# Tuning a minibinder against a bacterial GNAT-family N-acyltransferase

The starting design is a 68-residue minibinder that lays its β-sheet across a mostly helical patch of the target, a predicted bacterial N-acyltransferase of the GNAT family. All structures and outcomes here are computed predictions, and none has been tested experimentally.

Target sequence: MRPRAEPAGPADRAALTAVRTRVFVEEQGVAAEHEQDATDAVAVHAVSRDAEGRVVATGRLFERNGRGVIGRMAVDAAARGTGHGAAVLAELHRQARRLGLAEVELHAQVTARGFYERAGYATVGEEFEEAGIRHVPMRRSLDDGDGDGDGDGDDDDDDGGTASPAAPV

Starting binder: MIVDREKNFTVYSSPLKDEDGDEYYLIVIEFKNGTYYYFKDYNIGKPSKMRKMTDEEIKEAKEKGYIQ

Predicted complex (target, then binder):
Amino acid sequence: MRPRAEPAGPADRAALTAVRTRVFVEEQGVAAEHEQDATDAVAVHAVSRDAEGRVVATGRLFERNGRGVIGRMAVDAAARGTGHGAAVLAELHRQARRLGLAEVELHAQVTARGFYERAGYATVGEEFEEAGIRHVPMRRSLDDGDGDGDGDGDDDDDDGGTASPAAPV
Amino acid sequence: MIVDREKNFTVYSSPLKDEDGDEYYLIVIEFKNGTYYYFKDYNIGKPSKMRKMTDEEIKEAKEKGYIQ
Repeated sequence: MRPRAEPAGPADRAALTAVRTRVFVEEQGVAAEHEQDATDAVAVHAVSRDAEGRVVATGRLFERNGRGVIGRMAVDAAARGTGHGAAVLAELHRQARRLGLAEVELHAQVTARGFYERAGYATVGEEFEEAGIRHVPMRRSLDDGDGDGDGDGDDDDDDGGTASPAAPV
Repeated sequence: MIVDREKNFTVYSSPLKDEDGDEYYLIVIEFKNGTYYYFKDYNIGKPSKMRKMTDEEIKEAKEKGYIQ
């Protein structure tokens, strides 16, 4: 059974903070004081749960200059490769459409570019370094009907689709 | 209080009110090395930044039962 993500409720903040801390602070070495920022207060958040109901993946969406901005995409290491990243991304796209947004963008870690390309994102700028990690700006239209990536094609896809933990982009 | 305990850190959540009466959750992250960080998660989207806790803040939080 493939994972399905859902909007984060008020009680999910501690759990999604734990996922982001494991991935960004512990695994990637981001300084703890940079993990949470002011954008978290205005963003909508999505979570995906494992079979025991534990939150194992998260992401956020906010609006800037008429576009949706996706960030803080994180999947626990043990849950990668099982569709949680794609589920979170699809839920954030549903939320973006519900807000009337025609486009979403993100700063993808270069190692996750393939994941976002399979989800319909295109590179729209030069690679850059942020917090010691190389990133690339990517964008996708939401007007092409359903691009939820319900394709059955699976390759060396790791759900390592963590987006940059940088400050609001 | 909701606690999420992991191998290398623990997350605490405590519902509180500030001086203006605005409700928020105090989220504290305790790392295994004894360092604590916190932020305030407001219901009304009021911004707050992650901050390292001082020894005095840690002591007060323990006295009030927000962390162990």

In the middle of the sheet, binder F9, V11, I29 and F31 cover the target helix running through A14, T17, A18 and T21. On one side, binder E6 and N8 reach target R22 and E26. On the other, binder F39 and D41 meet target R13, and the following loop runs past target Q36. Each mutant is built on the best design so far, called the reference, and compared with it.

## The first strands and the target helix

The predicted effect of E6I on affinity is strongly detrimental. In the starting design, binder E6 sits in a loop and forms salt bridges with target R22 and R54. With isoleucine, the binder has no reliable placement. A branched hydrocarbon probably makes a poor neighbour for these charged side chains.

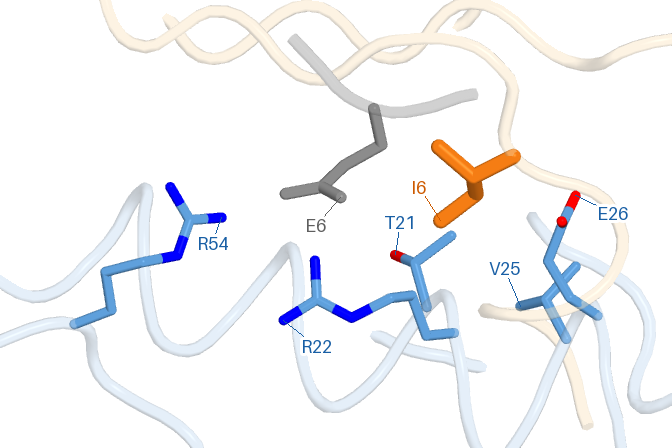
E6I laid onto the earlier design's pose, with the old side chain gray, the new one orange, and target residues including R22, E26 and R54 blue. Throughout, dashed lines are the polar contacts of just the one model drawn; the discussion ignores those that don't recur across predictions.

S13F is predicted to weaken binding. Binder S13, on strand 2, only grazes target A14, and the phenylalanine mutant cannot be docked with confidence. There may be too little room for a ring this close to the helix.

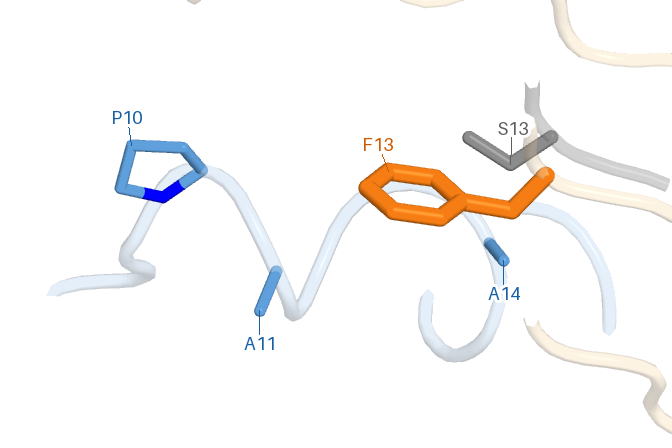
S13F beside target P10, A11 and A14.

Computed against the reference, D4K/N8M/F39V is strongly negative for binding. Originally, binder D4 rests on target A18, N8 hydrogen-bonds to target E26, and F39 covers target R13, T17 and Q36. The mutant reverses a charge, removes an amide and shrinks an aromatic side chain. Its pose is uncertain, and the loss cannot be assigned to one substitution.

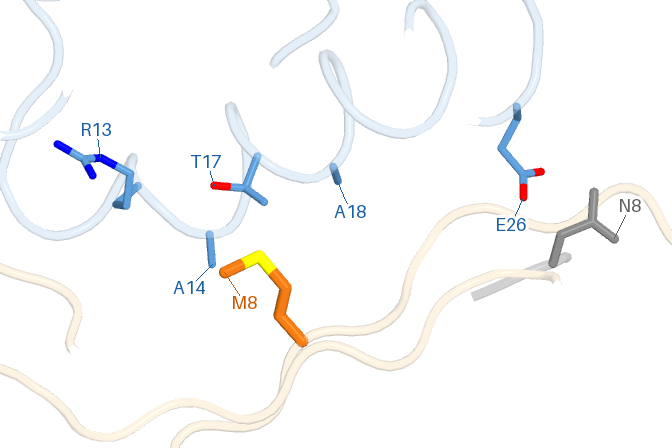
N8M laid onto the earlier design's pose, with target R13, A14, T17, A18 and E26.

With E6W/F9V/G45N, modelled binding comes out weaker than for the reference. Binder E6 gives up its charge, and G45, at the fringe near target A41 and V42, gains a side chain. Valine probably cannot span target A18, T21, R22 and E26 as binder F9 does, but no dependable pose emerges and the effects cannot be separated.

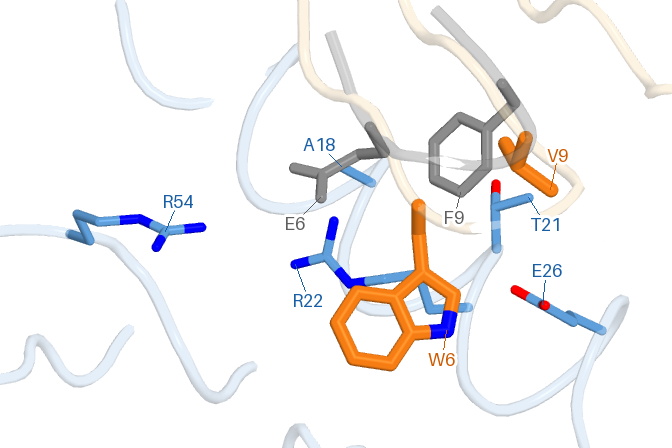
F9V and E6W with target A18, T21, R22, E26 and R54.

The V11Y mutant is expected to bind far more weakly than the reference. Binder V11, on strand 2, fits against target A14 and A18, whereas tyrosine leaves the complex unresolved. Alanines let a helix approach a sheet closely, so a bulky ring may push the surfaces apart.

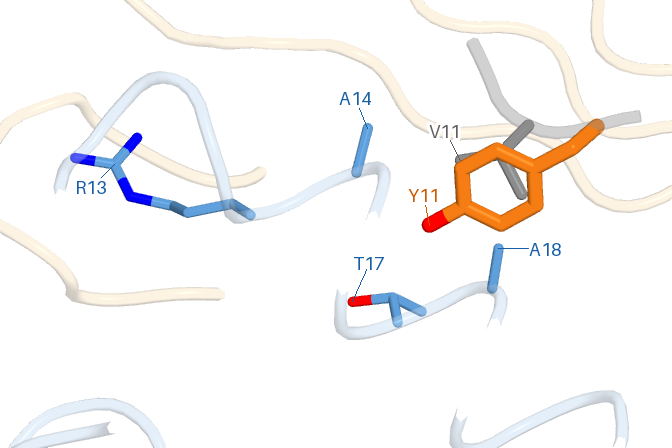
V11Y facing target R13, A14, T17 and A18.

## The loop facing target R22

For E6R, essentially no effect on affinity is expected. The new arginine still lies against target R22, but like charges now replace the salt bridges. Elsewhere, binder S48 and M50 lose their backbone hydrogen bonds to target Q36. The salt bridges at position 6 thus look dispensable, perhaps because a flexible polar side chain can keep contact while staying solvated. The substitution is not kept.

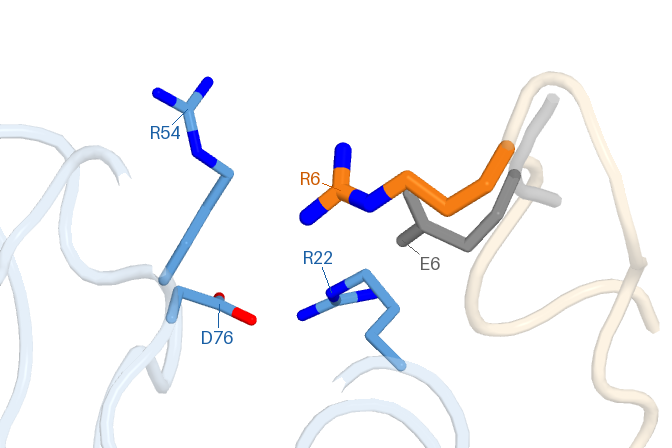
E6R with target R22, R54 and D76.

In the calculations, E6P weakens binding severely. Proline cannot pair with target R22 and R54 as glutamate does, and no convincing pose is found. Since a negative charge seems optional here, lost polarity or a constrained loop backbone is the likelier cause.

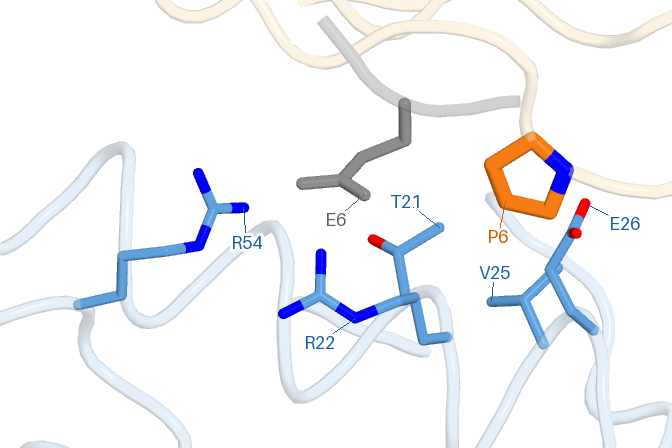
E6P laid onto the earlier design's pose, near target R22, E26 and R54.

## Strand 4 and the loop along target Q36

Relative to the reference, the computed outcome of F39N/K46A/S48A is strongly negative for binding. The binder loses the F39 ring over target R13, T17 and Q36. It also shortens K46, which skims target A41, and S48, whose backbone bonds to target Q36. The mutant has no trustworthy pose. Alanine can still make backbone bonds, so the ring is a plausible suspect, though it is not isolated here.

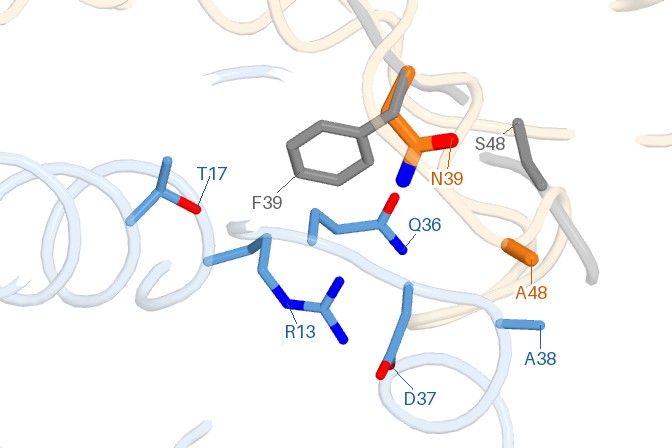
S48A and F39N laid onto the earlier design's pose, with target R13, T17, Q36, D37 and A38.

With G45P, predicted binding comes out stronger than for the reference. Like the glycine, binder P45 only brushes target A41 and V42, and the backbone bonds from binder S48 and M50 to target Q36 disappear. The contacts do not explain the gain, although proline might stiffen the loop in a useful shape. This mutant becomes the reference.

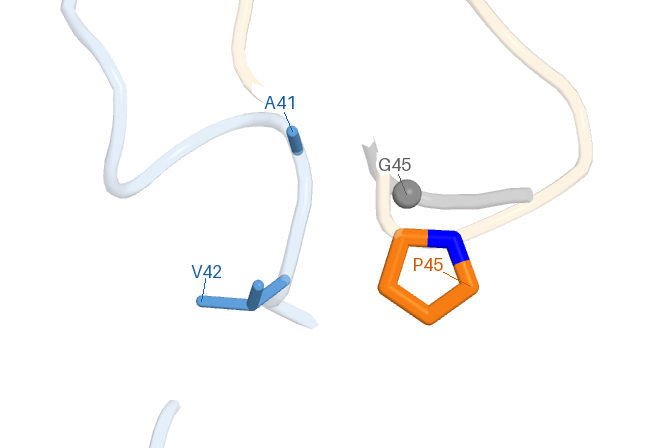
G45P next to target A41 and V42.

Adding S48T gives a binder that is expected to bind more strongly still. Serine and threonine alike make only glancing contact with target Q36, D37 and A38, so no new interaction accounts for it. Threonine's branch may help order the loop. The reference now carries G45P/S48T.

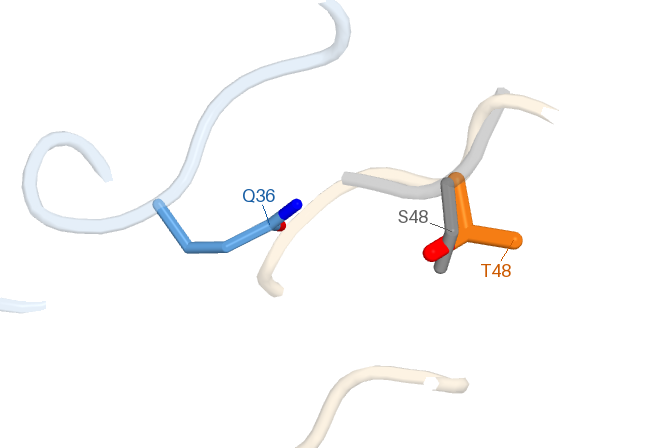
S48T beside target Q36.

## Around target E26 and R13

The modelled effect of N8K on affinity is highly detrimental. Binder N8 hydrogen-bonds to target E26. Lysine could in principle pair with that glutamate, yet the mutant finds no clear binding position. The short amide may suit the geometry of this loop better than a long charged chain.

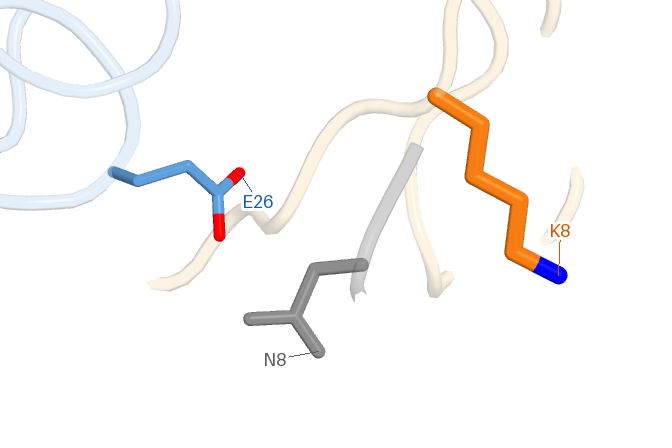
N8K laid onto the earlier design's pose, with target E26.

I27K is predicted to weaken binding greatly. Binder I27, on strand 3, sits against target A14, and with lysine the docking becomes uncertain. Putting a positive charge into this nonpolar contact, near target R13, is probably costly.

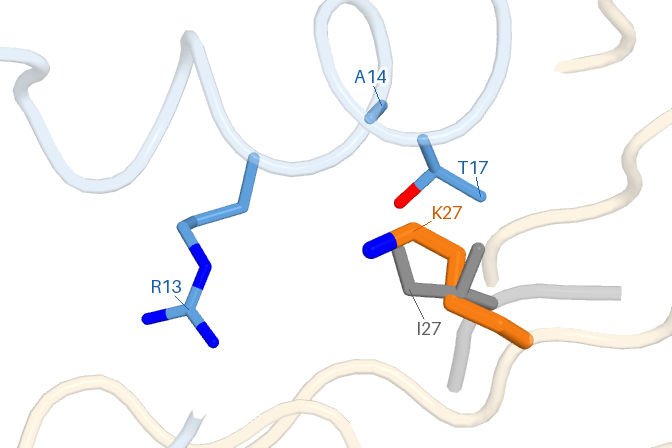
I27K with target R13, A14 and T17.

Computed against the reference, F39E is strongly negative for binding. The binder's ring spreads over target R13, T17 and Q36, while the glutamate mutant has no reliable pose. Any attraction to the arginine apparently fails to replace that broad, flat surface.

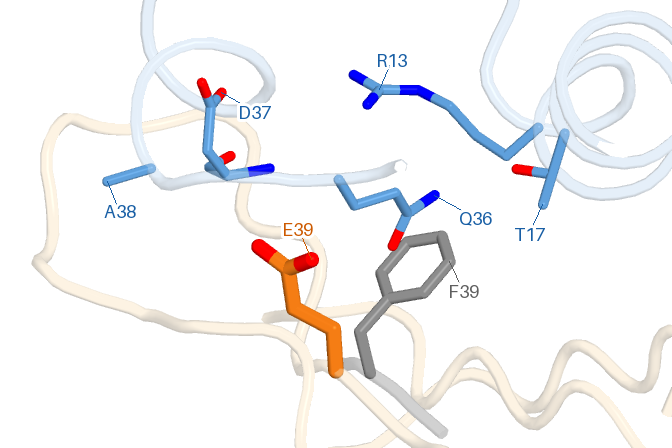
F39E with target R13, T17, Q36, D37 and A38.

With E6D/I27L/K46L, predicted binding comes out far weaker than for the reference. Binder D6 keeps the salt bridge to target R22 but lies near the like charge of target E26. Binder residue 27 moves from target A14 to R13 and Q36, and residue 46 grazes target A38 instead of A41. Strand 1 gains some contacts, but binder V3 leaves target A14, D4 loses a salt bridge to target R22, and F39 comes off target R13. Repulsion and disturbed packing could each contribute.

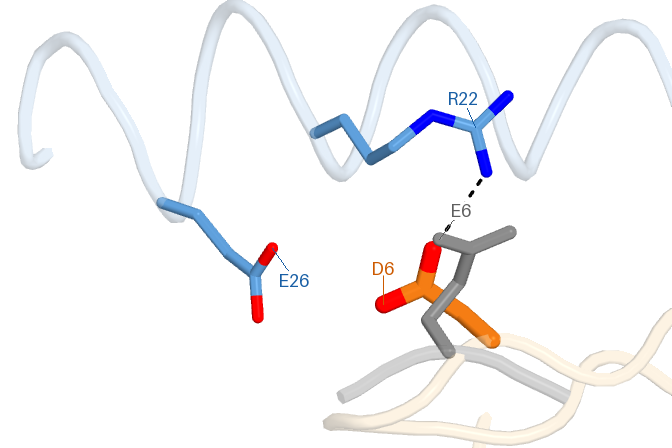
E6D with target R22 and E26.

The I27L/D41G/K46R mutant is expected to bind more strongly than the reference. The pose shifts, taking binder residue 27 from target A14 to T17 and Q36. Glycine at binder position 41 gives up the salt bridge to target R13, and R46 merely skims target A38. Binder I2, D4 and E6 settle onto target A11, A14 and A18, respectively, as earlier strand 1 contacts break. The new seating may outweigh the losses, but no single substitution can take the credit. All three pass into the reference.

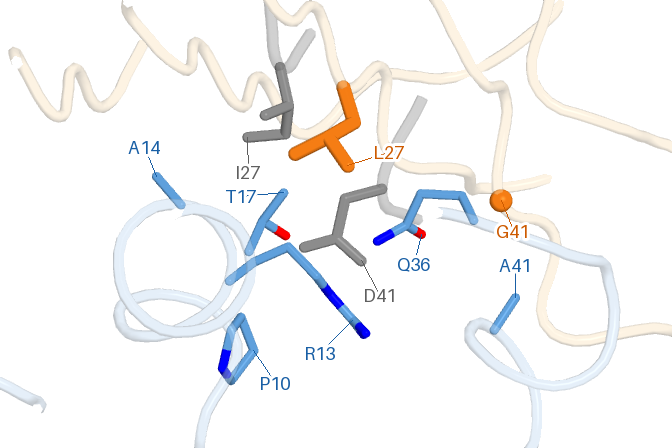
I27L and D41G with target R13, A14, T17, Q36 and A41.

## The Q36 patch and the neighbouring sheet

The predicted effect of M50T on affinity is strongly detrimental. Binder M50 reaches from its loop to lie along target E33 and Q36, and the threonine mutant cannot be placed with confidence. A short, branched side chain probably lacks the necessary reach.

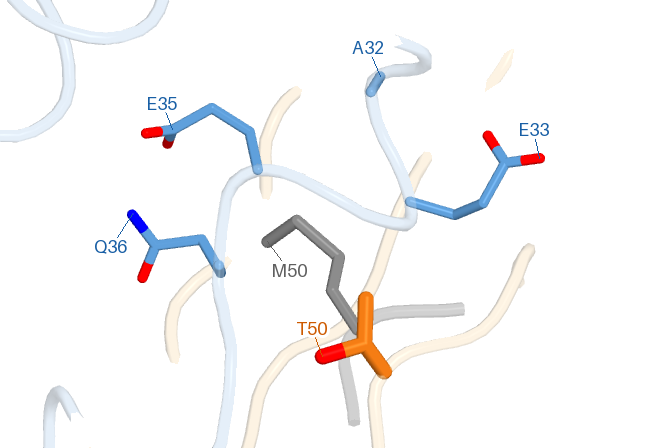
M50T with target A32, E33, E35 and Q36.

In the calculations, E6S/L27I/G41D strengthens binding. Two of these substitutions restore starting residues, and the pose shifts again. Binder I27 now meets target R13 and A14 instead of T17 and Q36, and D41 regains its salt bridge to target R13. Binder S6 touches target R22 without the former salt bridge, while V3 settles on target A14 and A15 and D4 returns to target A18. Recovering the R13 contacts may help, but serine's own contribution is not isolated. This mutant becomes the reference.

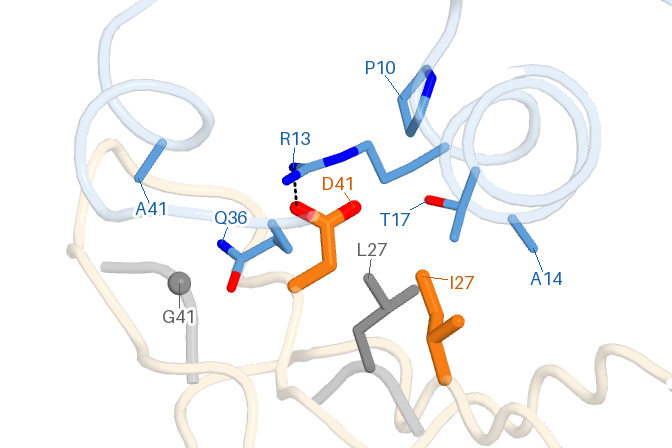
L27I and G41D with target R13, A14, T17, Q36 and A41.

Against that reference, the computed outcome of F39Q is strongly negative for binding. Glutamine hydrogen-bonds to target Q36 but gives up the ring's packing against target R13 and Q36. Binder Y37 gains a hydrogen bond to target E33, yet the loop loosens: binder P47 leaves target A38, M50 leaves target E33, and T48 loses the backbone bond it makes to target Q36 in the reference. The ring seems to support this whole side of the interface.

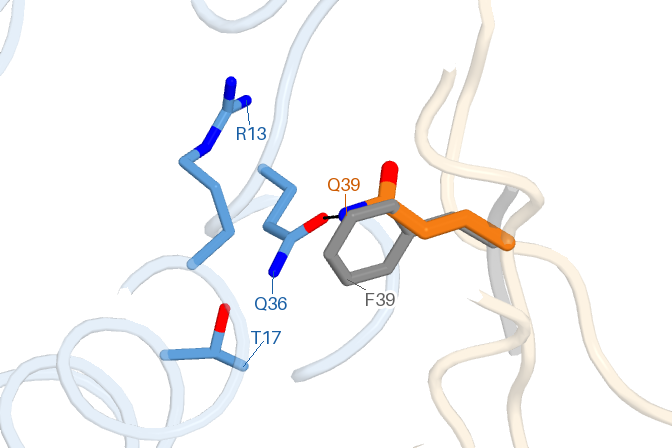
F39Q with target R13, T17 and Q36.

## The whole interface

The best design overall is the one produced by E6S/L27I/G41D. It differs from the start by E6S/G45P/K46R/S48T, has a confidently modelled interface, and is predicted to bind far better than the starting design.

Final binder: MIVDRSKNFTVYSSPLKDEDGDEYYLIVIEFKNGTYYYFKDYNIPRPTKMRKMTDEEIKEAKEKGYIQ

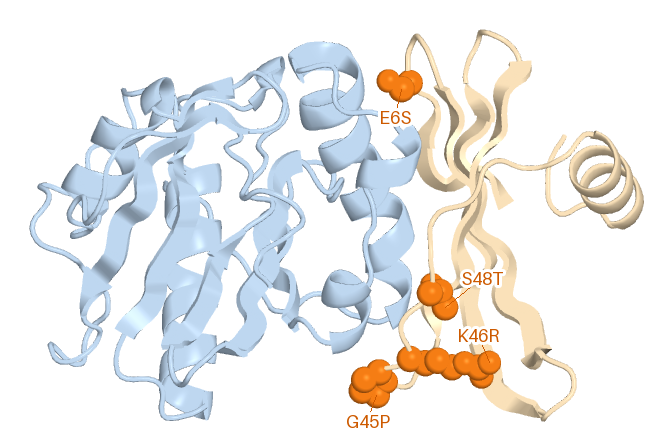
The final complex, with the target pale blue, the binder pale orange and the side chains that differ from the start as orange spheres.

The predictions favor a sheet that fits closely against the target's alanine-rich helix. That means compact hydrophobic side chains at binder positions 11, 27 and 29 and a small residue at 13, with aromatic F9, F31 and Y37 covering the surface from target A18 to E33. Of these, I29, F31 and Y37 are supported by contacts alone, and F9 is changed only in combination.

The clearest preference is for binder F39 against target R13 and Q36, since every mutant that replaces it fares far worse. Binder M50 along target E33 and Q36, and N8 at target E26, are also worth keeping. Binder D41 pairs with target R13, although a shifted pose manages without it. Position 6 appears to suit polar residues such as glutamate, arginine or serine, with aspartate in doubt. In the loop after strand 4, proline at 45 and threonine at 48 each improve predicted binding, possibly through loop shape.

The predictions argue against large rings at binder positions 11 and 13, isoleucine or proline at 6, lysine at 8 or 27, threonine at 50, and trading the ring at 39 for a polar group, even one that makes a new hydrogen bond.